# A minibinder interface on a UDP-sugar hydrolase

The target is UDP-2,4-diacetamido-2,4,6-trideoxy-beta-L-altropyranose hydrolase from Alteromonadaceae.

Target sequence: MHRVLFRVDGNSQIGLGHLMRCLALAQHLQAEDIEVTFIISQTSLPFCQKRHDWVGKVQVIPEMPILAEIAWLKQRTDFSQANWIVLDGYQFTERYRRLLKDNTEHMALFDDNNDSGPLYADLVINGAGNAQDLGYQYSAPEARLCVGQRYRVLRREFLFQSQQPWQSRKDLVVTLGGSDPLDLTLGILSALQKHRARMPIRVITGAAYPHLTSLRQFVSQTNLLVQHLHDCQQMADVFSRARLVISAAGGSQYELQACATPSVLLVVADNQQNATEQARVQGWCETHDGRELDCGKLAEQVMQLWKNDARLQTMHKHAAQSADTQGAERVVTAMLEELRPGVSFA

Starting binder sequence: MKEGGRRYELKKGRRQIYVYVYLEEDKYSINFEMSKKAIKYDKKIYKELKELKKLEFNSLEEALKALEKVIEIARKRGYKIKEREFI

Folding the sequences together gives this model.
Amino acid sequence: MHRVLFRVDGNSQIGLGHLMRCLALAQHLQAEDIEVTFIISQTSLPFCQKRHDWVGKVQVIPEMPILAEIAWLKQRTDFSQANWIVLDGYQFTERYRRLLKDNTEHMALFDDNNDSGPLYADLVINGAGNAQDLGYQYSAPEARLCVGQRYRVLRREFLFQSQQPWQSRKDLVVTLGGSDPLDLTLGILSALQKHRARMPIRVITGAAYPHLTSLRQFVSQTNLLVQHLHDCQQMADVFSRARLVISAAGGSQYELQACATPSVLLVVADNQQNATEQARVQGWCETHDGRELDCGKLAEQVMQLWKNDARLQTMHKHAAQSADTQGAERVVTAMLEELRPGVSFA
Amino acid sequence: MKEGGRRYELKKGRRQIYVYVYLEEDKYSINFEMSKKAIKYDKKIYKELKELKKLEFNSLEEALKALEKVIEIARKRGYKIKEREFI
């Protein structure tokens, strides 16, 4: 029986992206009857406990100087018996990675930018569209590279959902990321109200959304057909029922694409530009600069797009045709192949 | 066992079903994930789970009783059933 241990954190300060992509990989590992354990900080524990779809055992590592973690980990049976240690987080420096690798059979690393020096990993995971150009041949010359969009890991809910018939898709969804850092949600809803939007609307806010009181007031007073979903755990269901989604252009774009959902993507950070341009070229979304957004103009464009059934159907078909939901399976296959050299699962 | 819920893993080869019973705002709900293979070949289970997903229950016992029919159908269809630890 193979065993995989994850060292990762996720909380309101660092966000949940690292934790959620590790969960996505863990779900696929458990599906192969691989035992999974997470080593997490105390502050990460509530977010693990909240996930209905959580898999794997959870052990809390005490707060300590980061390099002292190696000695603590070595005392864990789950660490000593692990075939793979999966590491994800910016706090895990070059020195940490070197010490960890010296004490483990195989180390996999989720990486984003290739900007922290030698990686010491046996396998590197980066699902960004530009990952092949980041220079991993220099920082991880002996690693197996799981890099590029075909290695984007998605949680089980996005792989297992059944695409809804186009004609059954009725909702406009507004989701601007976990915290909505540019504070666009209320502006967009207000603009839709001014344009007399009549379709059902779902507005999604993450656990870190800072304007709940104002949003709830708006929802209670508006004549929009709007439902507010806070900290939603069924995003694949929401996206697969949507006719159109207005979304921040973060990791959610791959989830939207997997659900075959026509989208308006708003760039809210500089690091989103390349992936968002690639999505635009694939023809399943329209894109805007969320950092200089005129919400009135956006609402007008959304209302026009909403009425254009032929264009929305084309975007829907392009999303379905371009989606690649096998990234986690490919990573799992690569991990298993490294344990049994000379056996190919391709 | 905690009152927080239950997690079930139902597997028959590539047919995979994950069922979650969870407490939210004093009511129990059922959610599920079903692989494309499971949906294709076991549409009755899929339909039953979709109907259960619409419901809320006043107790864990009521939710588990409602789920019982689906579990038995899956068992008869050769699924191996595991209850997974809830953290």

All structures and outcomes here come from computational prediction, and none has been measured.

## The central strands and C-terminal tail

The first variant changes binder Tyr20 to Leu, Lys36 to Arg and Ile87 to Phe. Tyr20 lies against target His52 and Asp53 and hydrogen-bonds to Arg156. Lys36 grazes the target, while the terminal Ile87 meets its Cys48, Gln49, Trp54 and Val58. Predicted binding falls far behind that of the parent sequence. No reliable binding arrangement emerges, possibly in part because leucine cannot supply tyrosine's hydrogen bond.

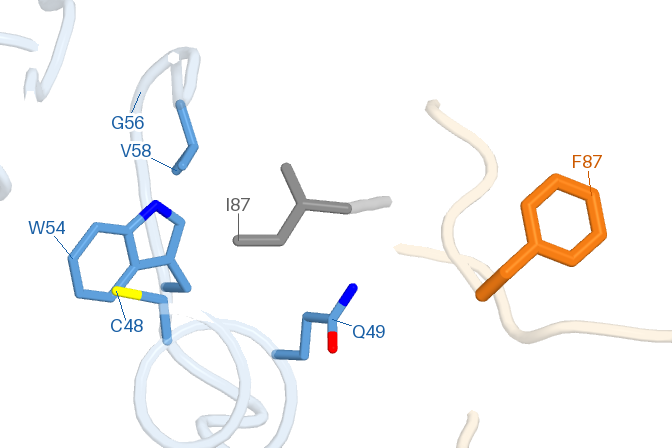
Ile87 (gray) to Phe (orange), overlaid on the parent pose, with target Cys48, Gln49, Trp54 and Val58 in blue. Each close-up shows one of several predicted models, with close polar atoms joined by dashes; the text goes by what most predictions agree on, which may be fewer bonds.

Tyr22 to Phe and Glu33 to Leu alter binder strands 2 and 3. Tyr22 touches target His52 and hydrogen-bonds to Gln234, while Glu33 forms a salt bridge with target Arg156 and rests against Glu157 and Phe160. Modelled target engagement is sharply reduced. The binder's placement is uncertain, but the removal of both polar groups may matter.

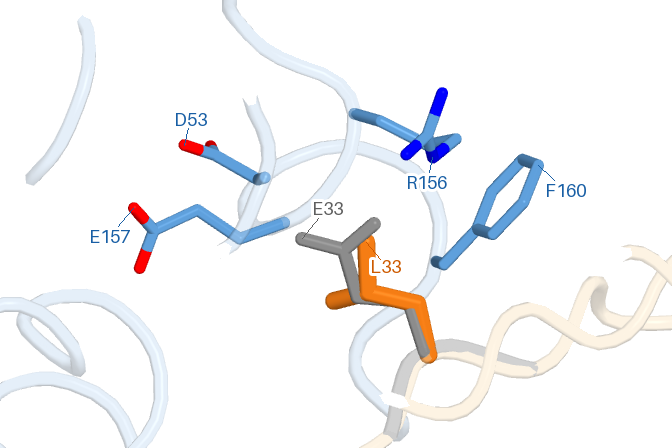
Glu33 to Leu, overlaid on the parent pose beside target Asp53, Arg156, Glu157 and Phe160.

Tyr22 to Asn and Glu33 to Pro come with Arg84 to Lys, at a strand 4 position touching target Gln30. The combination is predicted to strongly disfavor binding. No dependable pose results; proline removes the charge and may also distort its strand.

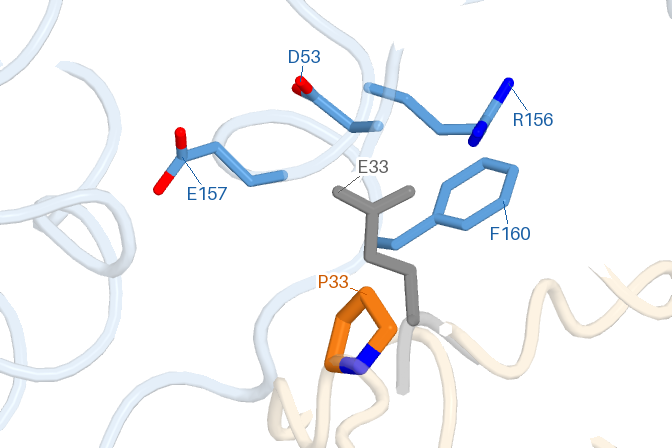
Glu33 to Pro, superimposed on the parent pose near target Arg156 and Phe160.

Arg7 to Tyr and Tyr18 to Glu accompany Tyr22 to Asn. Binder Arg7, on strand 1, hydrogen-bonds to the target backbone at Arg51 and Trp54, and Tyr18, on strand 2, lies against target Arg156 and Phe160. Computed binding trails that of the parent sequence by a wide margin. The complex is poorly defined, with the loss of the aromatic rings at 18 and 22 one plausible cause.

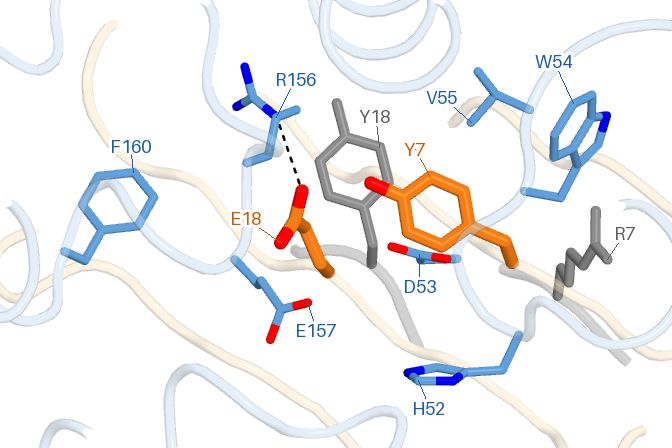
Arg7 to Tyr and Tyr18 to Glu, with target His52, Trp54, Arg156 and Phe160.

Tyr22 to Gln and Glu33 to Trp, at the positions facing target His52 and Arg156, join Glu24 to Asn, at a strand 2 site without steady contact. Predicted engagement drops steeply. The binder finds no convincing position, perhaps because bulky, neutral tryptophan is a poor substitute for a carboxylate.

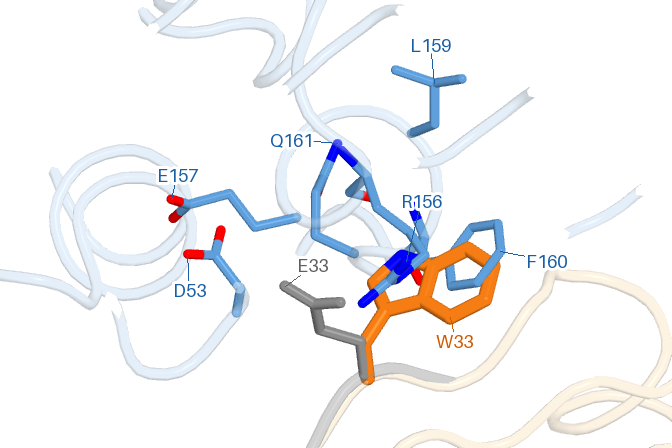
Glu33 to Trp, overlaid on the parent pose near target Arg156, Glu157 and Phe160.

Glu9 to Ser and Met34 to Ala are combined with Glu33 to Leu. Binder Glu9 sits near the like-charged target Asp33, and Met34 brushes target Phe160. These mutations are expected to disfavor binding greatly. The pose is unresolved, and any relief of repulsion at position 9 appears insufficient to offset the other effects.

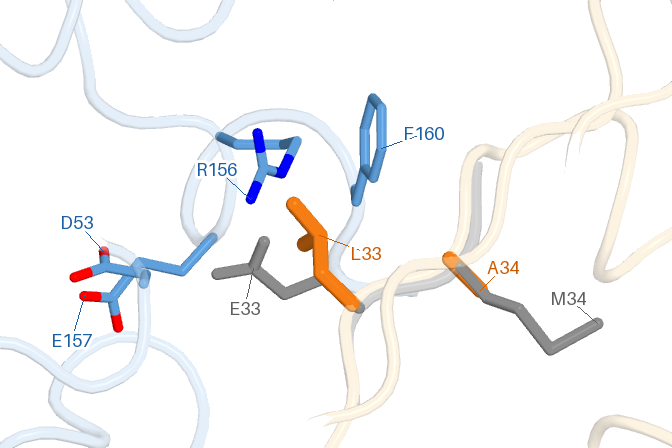
Glu33 to Leu and Met34 to Ala, laid onto the parent pose beside target Arg156 and Phe160.

## The rim around target Phe160

Gln16 to Glu and Ser35 to Asp place acids at binder strand and loop positions that both touch target Phe160. Predicted binding resembles that of the parent sequence, which is retained. Both acids keep that contact, suggesting tolerance of charge here. Elsewhere, binder Lys82 and Arg84 gain salt bridges to target Asp33, and binder Lys53 replaces Tyr22 in hydrogen-bonding to target Gln234.

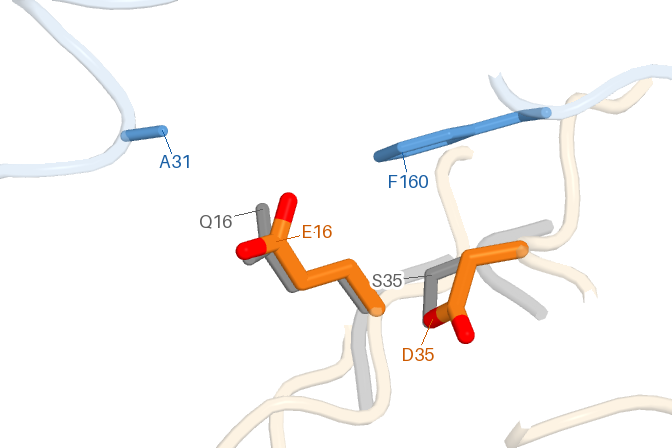
Gln16 to Glu and Ser35 to Asp, with target Ala31 and Phe160.

Glu33 to Met replaces the partner of target Arg156, and Lys36 to Tyr alters a helix 1 residue that skims target Leu159 and Gln161. Computed engagement is greatly reduced. No trustworthy pose is available, but methionine cannot form the salt bridge, which may contribute.

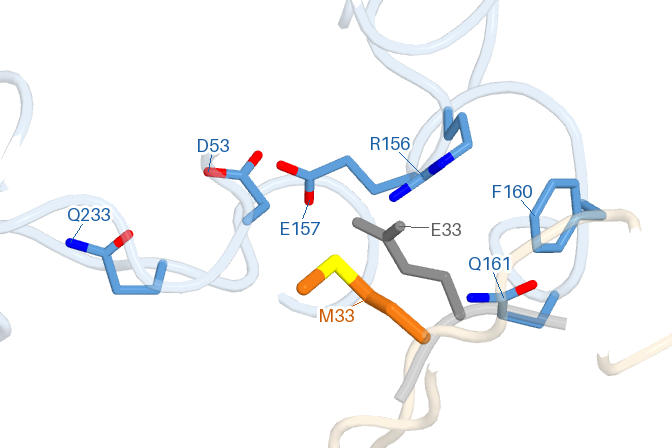
Glu33 to Met, with target Asp53, Arg156, Glu157 and Phe160.

Ser35 to Asn changes the loop contact with target Phe160, while Ile39 to Arg changes a helix 1 residue with no consistent target contact. The pair is predicted to favor binding, and this variant becomes the parent sequence. Asn35 stays against Phe160, and Arg39 hydrogen-bonds to that residue's backbone and touches target Ser162, although binder Lys53 loses its salt bridge to target Asp237. Arginine's reach offers a likely explanation, but the mutations are not tested separately.

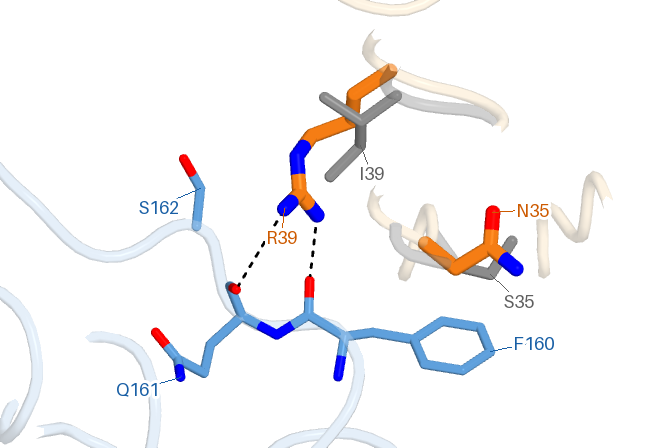
Ile39 to Arg and Ser35 to Asn, with target Phe160, Gln161 and Ser162.

On this new parent, Tyr22 to Leu, Glu33 to Leu and Arg39 to Met replace the partners of target His52, Arg156 and the Phe160 backbone, respectively. Predicted binding lags far behind that of the parent sequence. The leucines remain in contact, but the salt bridge disappears, Met39 only grazes the target, and binder Arg7 loses contacts with target Arg51 and Trp54. Nonpolar contact seems unable to replace the polar interactions.

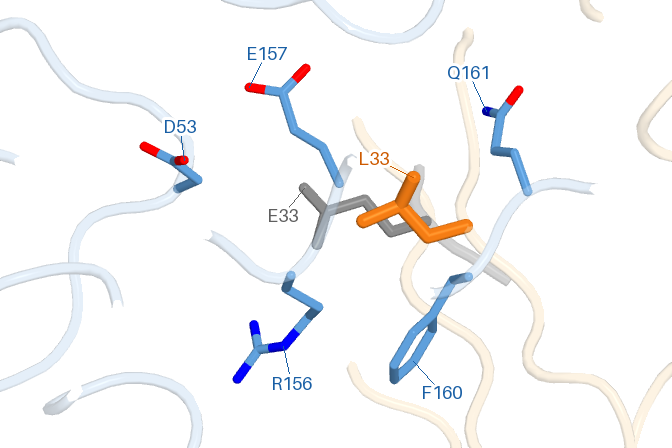
Glu33 to Leu, with target Asp53, Arg156, Glu157 and Phe160.

## Contacts near target Ala31 and His52

Glu9 to Gln neutralizes the binder acid near target Asp33, and Met34 to Ile alters a marginal contact with target Phe160. Modelled engagement falls sharply. Gln9 lightly touches target Ala31, Ile34 remains marginal, and binder Arg7 loses its hydrogen bond to the target His52 backbone. These small changes do not readily explain so large a loss.

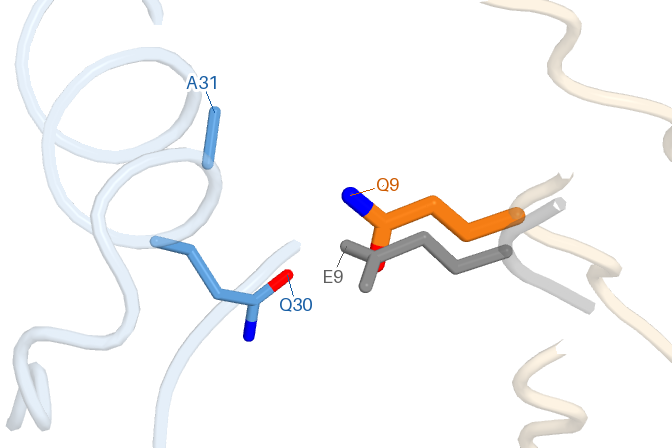
Glu9 to Gln, with target Gln30 and Ala31.

Tyr22 to Ala and Asn35 to Lys change binder residues resting on target His52 and Phe160, respectively. Together they strongly disfavor predicted binding. Both contacts persist, but binder Gln16 leaves Phe160. Alanine presumably covers less of the histidine, and lysine may disturb its neighbors.

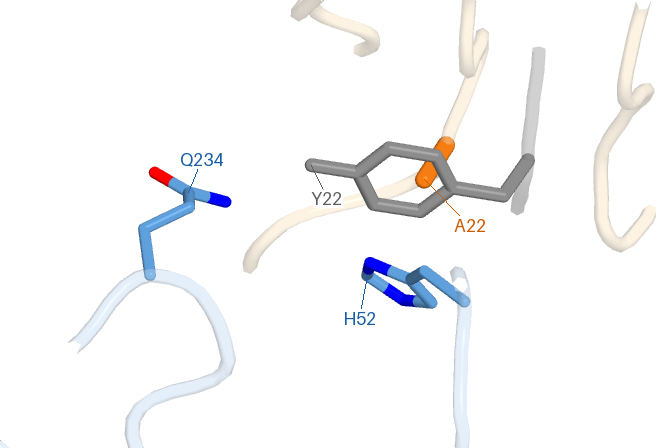
Tyr22 to Ala, with target His52 and Gln234.

Lys11 to Gln joins Gln16 to Glu and Arg39 to Phe, both at positions contacting target Phe160. Binder Lys11 hydrogen-bonds to the target Ala31 backbone and pairs with target Asp33. Computed binding is far weaker than that of the parent sequence. Gln11 keeps the hydrogen bond without the salt bridge, Glu16 stays on Phe160, Phe39 disengages, and the pose shifts. Because Glu16 was tolerated in an earlier combination, losing the basic side chains is the likelier cause.

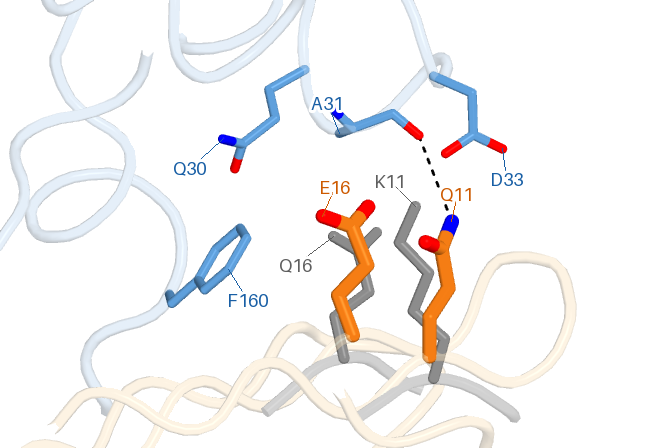
Lys11 to Gln and Gln16 to Glu, with target Ala31, Asp33 and Phe160.

Arg7 to Gln comes with Lys54 to Ala and Phe86 to Leu. In the parent, Arg7 hydrogen-bonds to the target backbone at Arg51 and His52 and leans on Trp54, whereas binder Lys54 and Phe86 make no lasting contact. Predicted engagement improves, and all three mutations enter the parent sequence. Gln7 bonds to the target His52 and Trp54 backbone, and Leu86, in the tail, settles against His52. Ala54 stays out of contact, and binder Lys11 loses its salt bridge. A better fit around this target loop may account for the gain, though no single mutation can be credited.

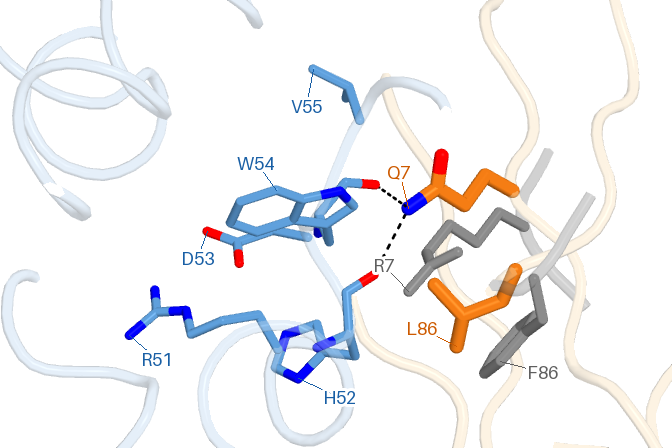
Arg7 to Gln and Phe86 to Leu, with target Arg51, His52 and Trp54.

## Across the binder's sheet

Gln16 to Val, Tyr22 to Thr and Lys53 to Gln alter contacts with target Phe160 and His52 and a hydrogen bond to target Gln234, respectively. The set is predicted to disfavor binding. Val16 and Thr22 keep their partners, but Gln53 scarcely reaches Gln234. Binder Leu86 leaves His52, and Glu33 fits less closely against target Arg156, suggesting a general loosening.

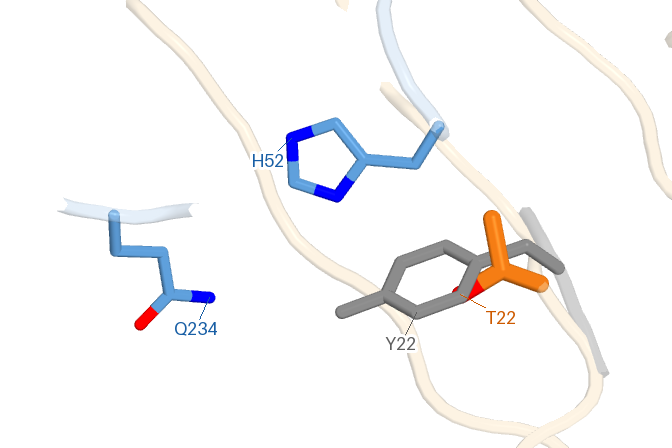
Tyr22 to Thr, with target His52 and Gln234.

Glu9 to Gly and Glu33 to Gln remove binder acids near target Asp33 and Asp53, respectively. Modelled engagement is greatly reduced. Gly9 makes no steady contact, while Gln33 still touches target Arg156, Glu157 and Phe160 but lacks the salt bridge. This points to a need for the charge, although glycine may also destabilize strand 1.

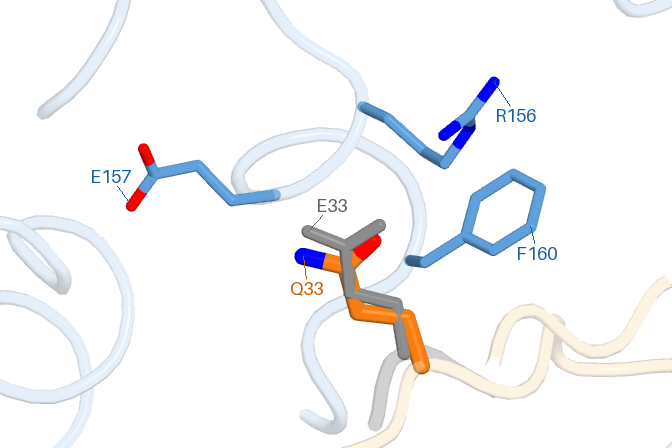
Glu33 to Gln, with target Arg156, Glu157 and Phe160.

## The complete interface

The best design carries Arg7 to Gln, Ser35 to Asn, Ile39 to Arg, Lys54 to Ala and Phe86 to Leu. Its interface is confidently modelled, and its predicted binding far surpasses that of the starting design.

Final binder sequence: MKEGGRQYELKKGRRQIYVYVYLEEDKYSINFEMNKKARKYDKKIYKELKELKALEFNSLEEALKALEKVIEIARKRGYKIKERELI

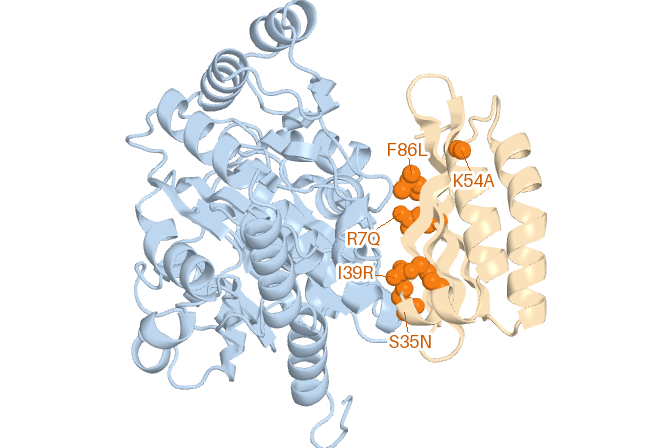
The final complex, with the target pale blue, the binder pale orange and side chains that differ from the start as orange spheres.

The predictions favor a binder sheet presenting Tyr18, Tyr20 and Tyr22 to target Phe160, Arg156 and His52, with glutamate at binder position 33 pairing with Arg156. Around this core they favor hydrogen bonds to the target backbone from Gln7, Lys11 and Arg39, and aliphatic tail residues, Leu86 against target His52 and Ile87 against target Cys48 and Trp54. Binder positions 16 and 35 appear to accept amides or acids.

The predictions argue against shrinking the tyrosines, making position 39 nonpolar, or removing binder Glu9 or Glu33 merely because a target acid lies nearby. Every variant lacking either glutamate has much poorer predicted binding. Since all variants combine mutations, these preferences for individual positions remain inferences.